Our target is a bacterial (S)-ureidoglycine aminohydrolase cupin domain-containing protein, and our binder is a nanobody. Nothing here was made or tested: every structure and binding effect is a prediction.

Here is the target: MNVKIPSVAGAANIDLKPIGQRDGADQGDPQVSAHTISNDGSIHVGVWECTPGGWPIVDRGDTEVASIVSGKGVITDADGAEQALVPGSVVTLPKGWSGRWDITETLRKVYVIVA

And the starting nanobody: EVQLVESGGGLVQAGDSLRLSCTASGRTSGIYRAAWFRQAPGKEREFVSVIRFRDGSTDYADSVRGRFSISADSAKNTVYLQMNSLKPEDTAVYYCAVNLINRGVKASEVNGWDHWGQGTQVTVSS

Predicted starting complex, target first:
């Protein structure tokens, strides 16, 4: 069996499948679109896009590393510390993290989730 | 790839119980959540129930709450739907679905599910 190399060219520009309303939003009505690049059950890589809105995260169940491709937002820790999300931002959201996302311009990210 | 196989459907009378099973196979080293949906003839596929594997939390459509119970055996990669007090209105093809990761989409969103089974028919006669 040959190991394959899943990839996508031009993550900023590929069409994404609308997959529905962001769960748990307490601001706006954010809508999610996504494309899975690779998913082997332990490491998941994809492109994700979400329209403006905000939602909390309680006790994140996995670790995510995300590179922001476009858009604007803010991540706020449970103690109130804020980090801006702009094109070029790279964030790590570790398992167990609590805080929130607030998107102000439709935001696209390339993400890796480690289970 | 992940493959889902439902079983346990059949023909029963109103008031009866049935237990559906859905077994995941293939590269399934982790499942974030699983759900049951159903589709009656001429209708849209609709949400029935969801279970999240990390904490076992569950949710149900209002039409089945109190009558149906979802559960999972993560060691067997199997999800169950216990259906009690069945009504003719529960007649449908029942589908299981899974997400391997959390992409943040409400469980009721049909388009938010990555993998689907082929369905099992449940028919409840009056």
């Amino acid at each position: 069996m040959n190991v394959k190399i899943p990839s996508v060219a031009g993550a900023a520009n590929i069409d994404l499948k609308p997959i529905g309303q962001r769960d748990g939003a307490d601001q706006g009505d954010p809508q999610v679109s996504a494309h899975t690049i690779s998913n082997d059950g332990s490491i998941h890589v994809g492109v994700w896009e979400c329209t403006p809105g905000g939602w909390p995260i309680v006790d994140r169940g996995d670790t995510e590393v995300a590179s922001i491709v476009s858009g604007k937002g803010v991540i706020t820790d449970a103690d109130g510390a804020e980090q801006a999300l702009v094109p070029g931002s790279v964030v790590t959201l570790p398992k167990g993290w609590s805080g929130r996302w607030d998107i102000t311009e439709t935001l696209r990210k390339v993400y890796v989730i480690v289970a | 790839e992940v493959q889902l196989v439902e079983s346990g459907g059949g023909l029963v009378q109103a008031g009866d119980s049935l237990r559906l099973s859905c077994t995941a196979s293939g590269r399934t080293s982790g499942i974030y959540r699983a759900a049951w949906f159903r589709q009656a003839p001429g209708k849209e596929r609709e949400f029935v129930s969801v279970i999240r594997f990390r904490d076992g939390s569950t949710d149900y459509a209002d039409s089945v709450r109190g009558r149906f119970s979802i559960s999972a055996d993560s060691a067997k990669n199997t999800v169950y739907l216990q259906m009690n007090s069945l009504k003719p209105e529960d007649t449908a093809v029942y589908y299981c679905a899974v997400n391997l990761i959390n992409r943040g989409v409400k469980a009721s969103e049909v388009n938010g599910w990555d993998h689907w089974g082929q369905g099992t028919q449940v028919t409840v006669s009056s």

We number sequentially along each chain, without an antibody scheme. The nanobody sits mainly on its CDR3 loop, which runs along target residues Lys17 to Asp23 and reaches a strand surface bearing Thr36, His44, Trp48 and Tyr111. In CDR2, Arg52 and Arg54 form salt bridges with the target's Asp23 and Asp59, while CDR1 meets its Gly41. Every substitution is in the nanobody.

## Round 1: position 30

We begin with Gly30 to Ser, in CDR1, where the glycine has no steady target contact. This is likely neutral for binding, and we keep the starting design. The serine only grazes target Gly41 and Ala115, and the binder's Arg27 settles against target Asp40, apparently too little to matter.

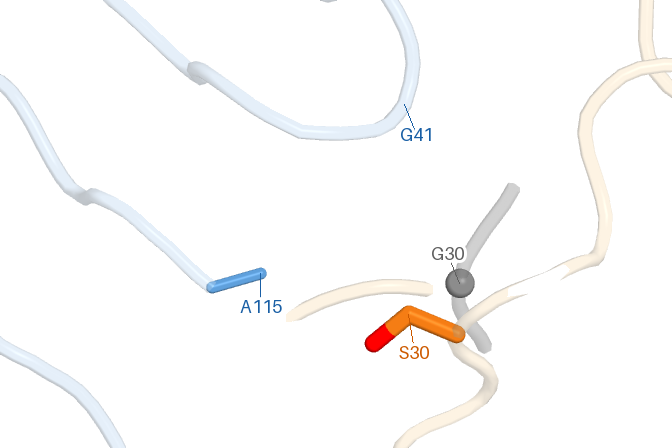
Gly30 to Ser near target Gly41 and Ala115, with the old side chain gray, the new one orange and target residues blue. In every panel, a dashed line is a polar contact in that particular model; the text goes by what most predictions agree on, which may be fewer bonds.

## Round 2: position 103

Next is Arg103 to Ser. This CDR3 arginine lies against target Ile19, hydrogen-bonds to Thr36 and uses its backbone to bond with Trp48. Think of this as a large predicted downgrade, which we discard. No reliable pose emerges; presumably serine is too small to cover that surface.

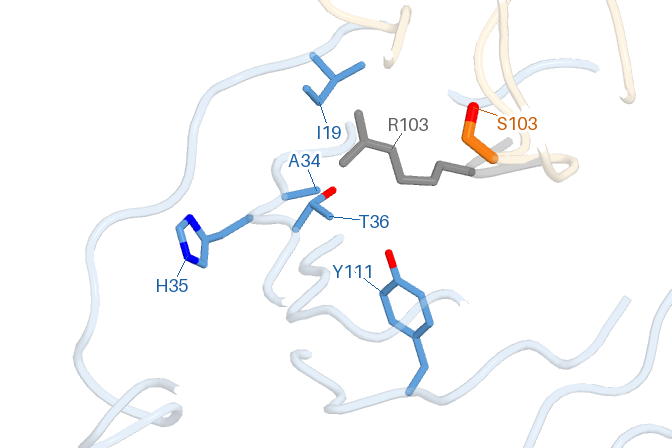
Arg103 to Ser, with target Ile19, Ala34, Thr36 and Tyr111.

## Round 3: position 109

Now Glu109 to Ala. The CDR3 glutamate rests on target Gly20 and hydrogen-bonds to the backbone of Gln21. The computed verdict is beneficial, and this becomes the running best. Alanine just brushes target Ile19 and Gly20. Perhaps confining a long, charged side chain cost more than its hydrogen bond repaid.

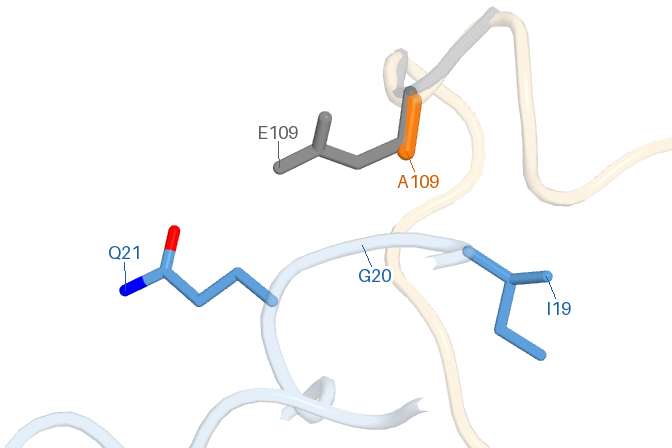
Glu109 to Ala beside target Ile19, Gly20 and Gln21.

## Round 4: position 101

We try Ile101 to Asn, where the CDR3 isoleucine leans on target His44 and Ile113. Relative to the running best, this is likely detrimental to binding, so isoleucine stays. Asparagine keeps His44 and bonds to target Asn39, but leaves Ile113, and the binder's Arg103 loses its bonds to target Thr36 and Trp48. In this setting, the new bond seems not to cover those losses.

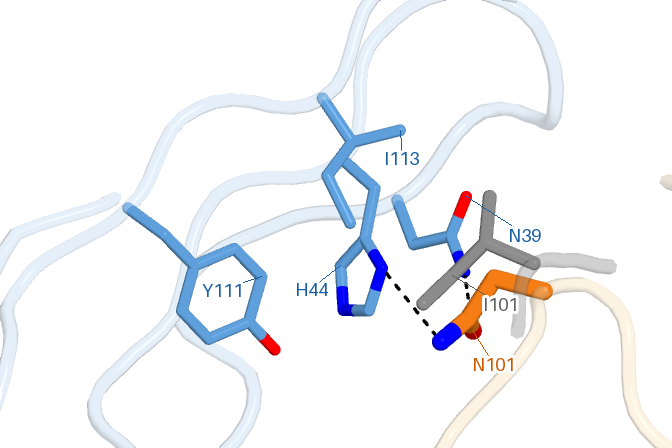
Ile101 to Asn among target Asn39, His44, Tyr111 and Ile113.

## Round 5: position 103

Here is Arg103 to Leu, again replacing the contacts with target Ile19, Thr36 and Trp48. Consider it a predicted upgrade, and we carry it forward. Leucine gives up the Thr36 bond but keeps the backbone bond and nestles against target Ile19, Trp48 and Tyr111, while the binder's Ile101 also reaches that tyrosine. This patch probably wants nonpolar bulk, which arginine's stem partly supplies and serine cannot.

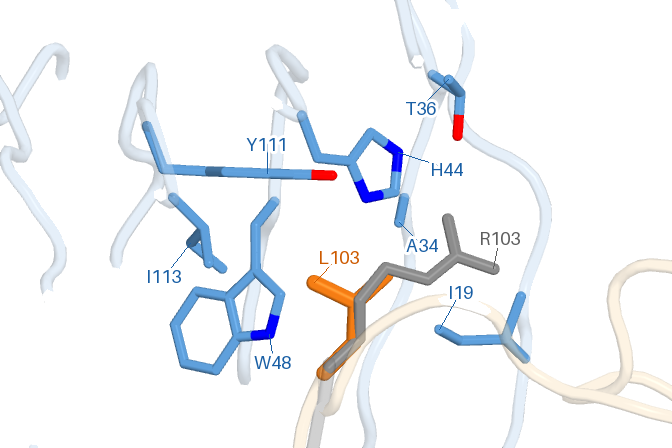
Arg103 to Leu, with target Ile19, Thr36, Trp48 and Tyr111.

## Round 6: positions 29, 101 and 103

Three substitutions come together: Ser29 to Asn, Ile101 to Arg and Leu103 to Ser. Ser29 skims target Gly41; Ile101 contacts target His44, Tyr111 and Ile113; Leu103 covers target Ile19, Trp48 and Tyr111. The predicted verdict is strongly detrimental, and we keep none. The complex has no dependable pose. Serine at 103 is a suspect, given round 2, but the others may contribute.

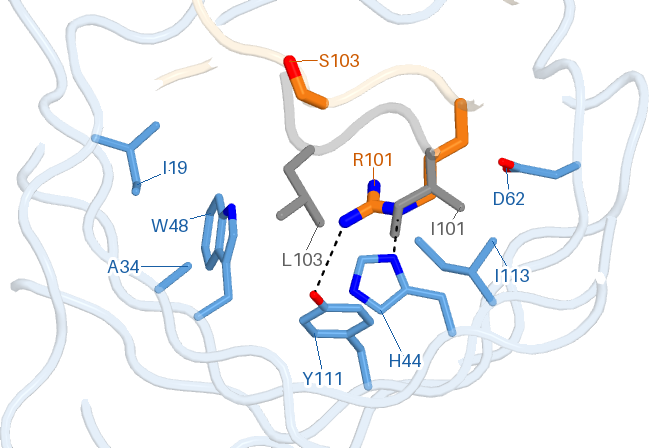
Ile101 to Arg and Leu103 to Ser, with target Ile19, His44, Trp48 and Tyr111.

## Round 7: positions 100, 101 and 106

Within CDR3, we make Leu100 to Gln, Ile101 to Asp and Lys106 to Gln. Leu100 grazes target Asn39, Ile101 sits as before, and Lys106 bonds to target Gln21 and lies along Asp23. The set is likely to weaken binding, and is dropped. Gln100 makes only light contact, and Gln106 preserves the lysine's interactions. Asp101 trades its packing for bonds to target Thr36 and Asn39. Placing a charge there may be costly, though we cannot isolate that.

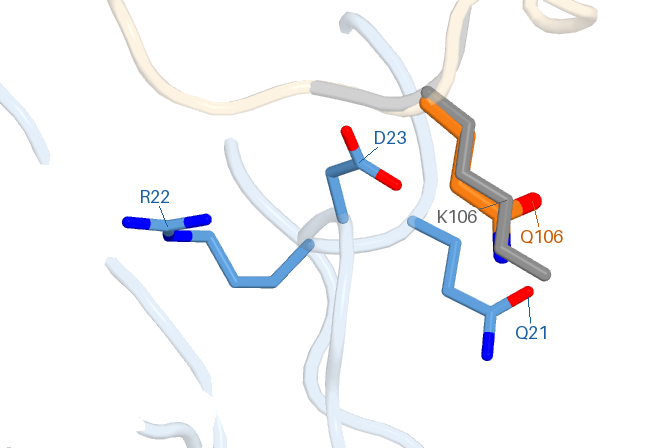
Lys106 to Gln beside target Gln21, Arg22 and Asp23.

## Round 8: positions 29, 103 and 104

Next come Ser29 to Pro, Leu103 to Asn and Gly104 to Lys. Ser29 is beside target Gly41, Leu103 covers the nonpolar patch, and Gly104 bonds through its backbone to target Arg22 and Asp23. Think of the trio as a large downgrade in modelled binding; the running best stands. Proline meets target Asp40 and Gly41, and lysine forms a salt bridge with target Asp62, though close to positive Arg60. Asn103, however, hardly reaches target Ile19, and the binder's Ile101 leaves target Tyr111. Lost nonpolar packing is a plausible cause.

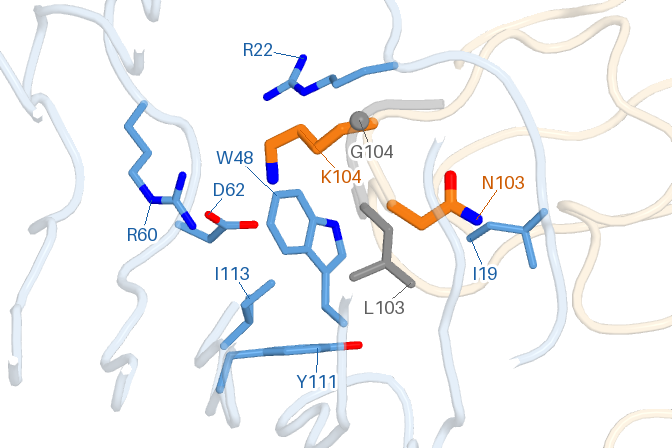
Gly104 to Lys and Leu103 to Asn, with target Ile19, Arg22, Arg60 and Asp62.

## Round 9: position 112

Now Gly112 to Arg, where the CDR3 glycine shares a backbone hydrogen bond with target Ile19. The computed verdict is severely detrimental, so glycine stays. No convincing pose is found. With the backbones so close, there may be no room for arginine, or the loop may need glycine's flexibility.

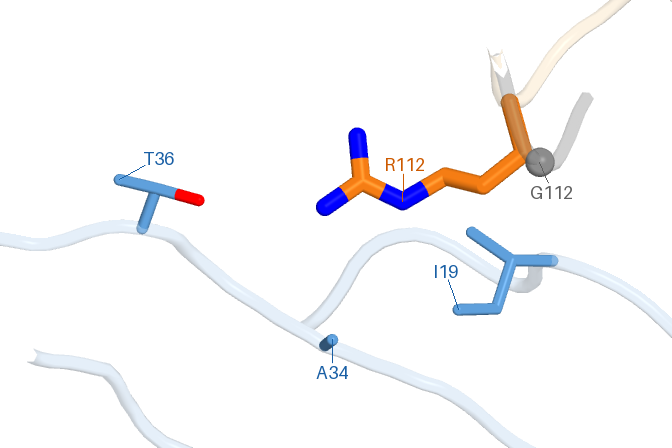
Gly112 to Arg near target Ile19, Ala34 and Thr36.

## Round 10: positions 99, 101 and 104

We combine Asn99 to Asp, Ile101 to Asn and Gly104 to Lys. Asn99 has no steady target contact, Ile101 touches target His44, Tyr111 and Ile113, and Gly104 bonds to target Arg22 and Asp23. This is likely beneficial for binding, and all three enter the running best.

Asp99 still makes no steady contact. Asn101 bonds to target Thr36 and Asn39 while touching His44. Lys104 lies along target Arg22 and keeps the Asp23 backbone bond, despite nearby Arg60. The binder's Leu100 gains a backbone bond to target Asn39, and Leu103 shifts from target Trp48 and Tyr111 toward Ala34. Asn101 and Lys104 both appeared in less favored variants, so context seems to matter, and no single substitution earns the credit.

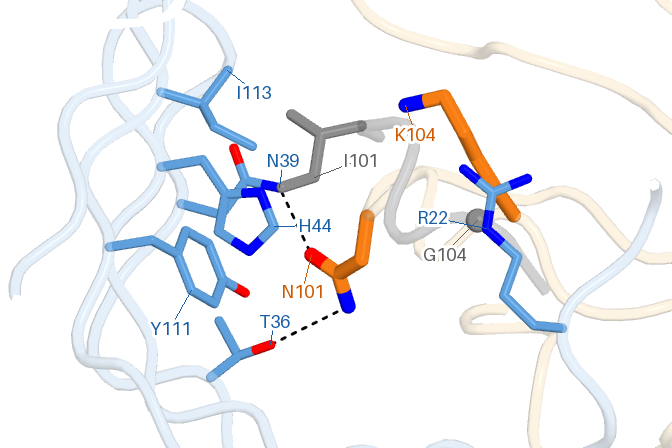
Ile101 to Asn and Gly104 to Lys, with target Arg22, Thr36, Asn39 and His44.

## Round 11: positions 106, 109 and 111

Here we make Lys106 to Arg, Ala109 to Gly and Asn111 to Thr. Lys106 lies on target Gln21 and Asp23, Ala109 brushes target Ile19 and Gly20, and Asn111 contacts target Lys17, Pro18 and Ile19. Count this as a predicted downgrade, which we leave behind. Arginine reproduces the lysine's contacts, glycine loses touch, and threonine holds only target Ile19, through packing and a hydrogen bond. Thinner coverage of that strand may be responsible.

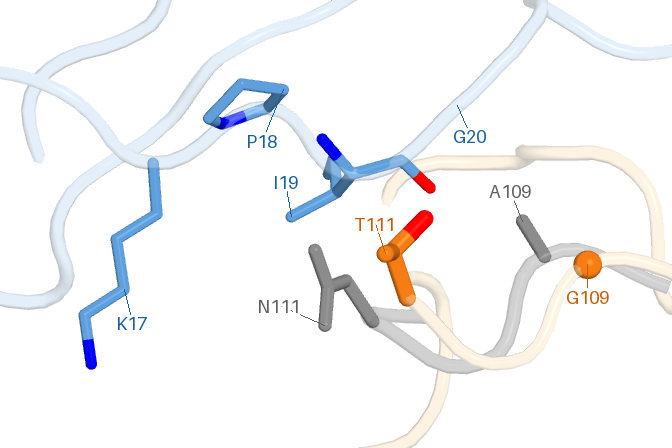
Asn111 to Thr and Ala109 to Gly along target Lys17, Pro18, Ile19 and Gly20.

## Round 12: position 106

We try Lys106 to Asn alone. The lysine pairs backbones with target Gln21 and rests on Gln21 and Asp23. The modelled verdict is detrimental, so lysine remains. Asparagine keeps the pairing and adds a bond to Gln21's backbone, but loses Asp23. It is probably too short, since the longer glutamine and arginine both reached that residue.

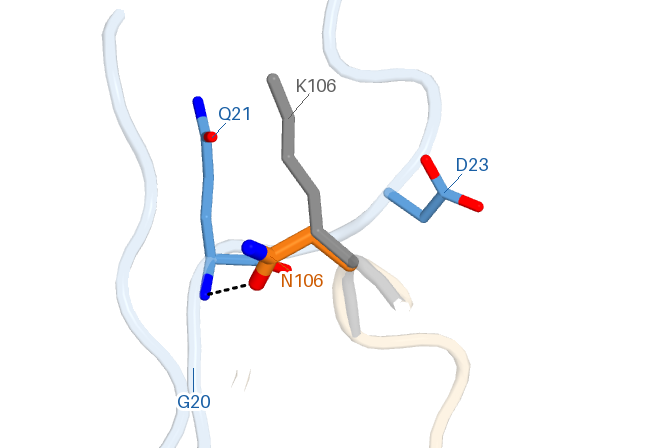
Lys106 to Asn beside target Gly20, Gln21 and Asp23.

## Round 13: position 109

Now Ala109 to Lys, where alanine lightly touches target Ile19 and Gly20. This is likely detrimental to binding, and we retain alanine. Lysine presses on Gly20, much as glutamate did. Alanine is favored over both, suggesting that long side chains of either charge fit poorly here.

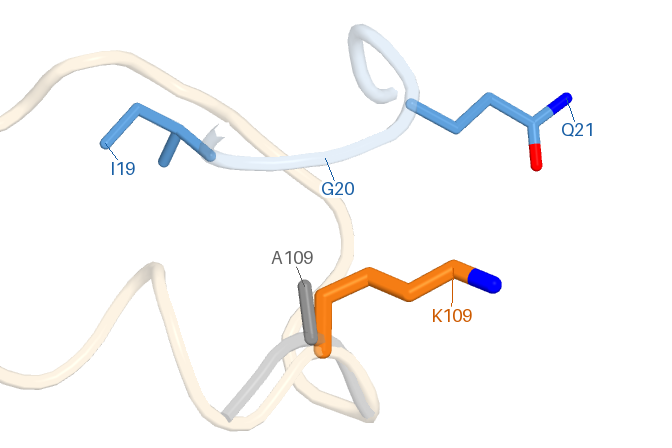
Ala109 to Lys beside target Ile19, Gly20 and Gln21.

## Round 14: positions 27, 104 and 105

Next are Arg27 to Tyr, Lys104 to Phe and Val105 to Asn. Arg27 contacts target Asn39 and Asp40, Lys104 meets target Arg22 and Asp23, and Val105 sits among target Ile19, Gly20, Gln21 and Val32. Think of this as a large predicted downgrade; none is kept. Tyrosine shifts to target Asp40 and Gly41, and phenylalanine preserves the lysine's packing and backbone bond. Asparagine bonds to target Ile19 but abandons valine's other neighbors. Losing that snug nonpolar fit is a plausible, though unproven, explanation.

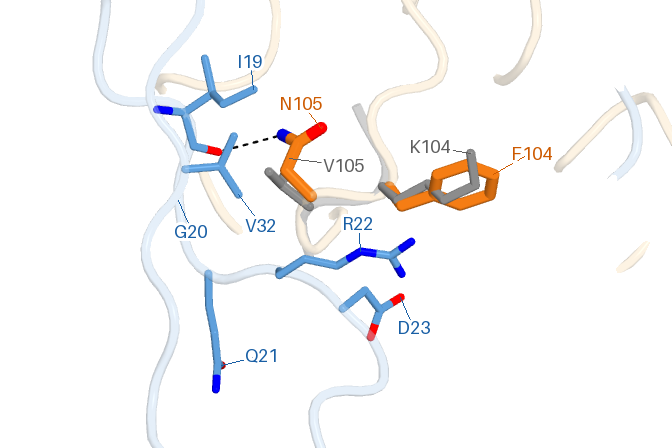
Val105 to Asn and Lys104 to Phe, with target Ile19, Gly20, Arg22 and Val32.

## Round 15: positions 32, 54 and 100

We make Tyr32 to Val, Arg54 to Phe and Leu100 to Ile. Tyr32 grazes target Asp62, Arg54 holds target Asp59 by a salt bridge and a hydrogen bond, and Leu100's backbone bonds to target Asn39. The computed verdict is strongly detrimental, and the running best stands. No trustworthy pose emerges. Phenylalanine cannot replace the salt bridge, which may matter, but the three effects are entangled.

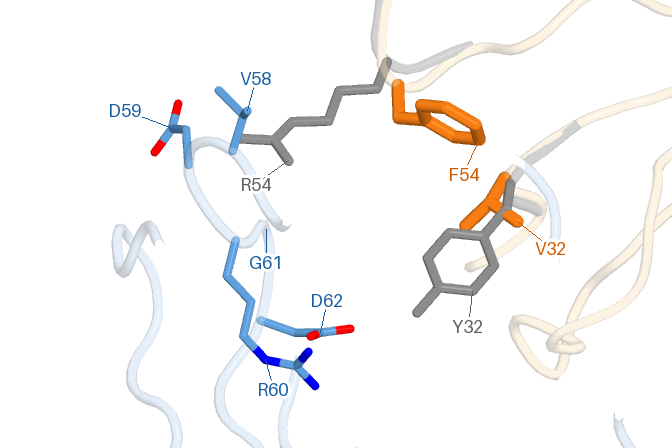
Arg54 to Phe and Tyr32 to Val, laid onto the earlier design's pose, with target Asp59, Arg60 and Asp62.

## What this target wants

The best design overall comes from round 10 and carries Asp99, Asn101, Leu103, Lys104 and Ala109. It is predicted to bind far better than the start, with a confidently modelled interface.

Its sequence is: EVQLVESGGGLVQAGDSLRLSCTASGRTSGIYRAAWFRQAPGKEREFVSVIRFRDGSTDYADSVRGRFSISADSAKNTVYLQMNSLKPEDTAVYYCAVDLNNLKVKASAVNGWDHWGQGTQVTVSS

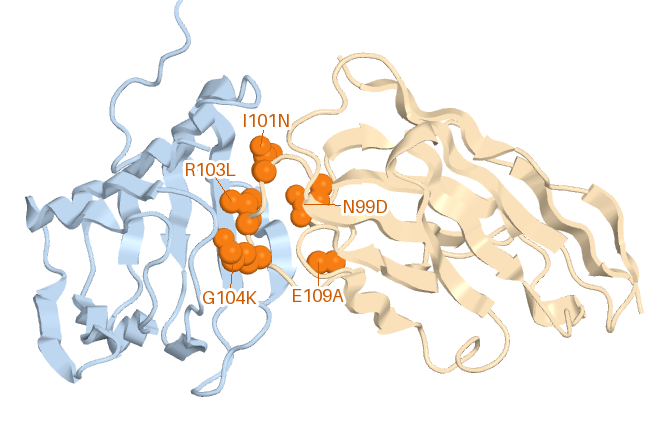
The final complex, with the target pale blue, the binder pale orange and side chains that differ from the start as orange spheres.

The predictions favor a CDR3 that follows target residues 17 to 23 closely, with nonpolar cover for Ile19. That means leucine at binder position 103, lysine at 106 reaching target Asp23, a small alanine at 109 and glycine at 112. Val105 and Asn111 also look worth keeping, as do the salt bridges from Arg52 and Arg54, though none was changed alone. Asn101, bonding to target Thr36 and Asn39, is favored in company with Asp99, Leu103 and Lys104, but not by itself.

The predictions argue against small polar residues at 103, shortening 106, long charged side chains at 109 and arginine at 112. They also suggest that an extra hydrogen bond here is often a poor trade for lost packing.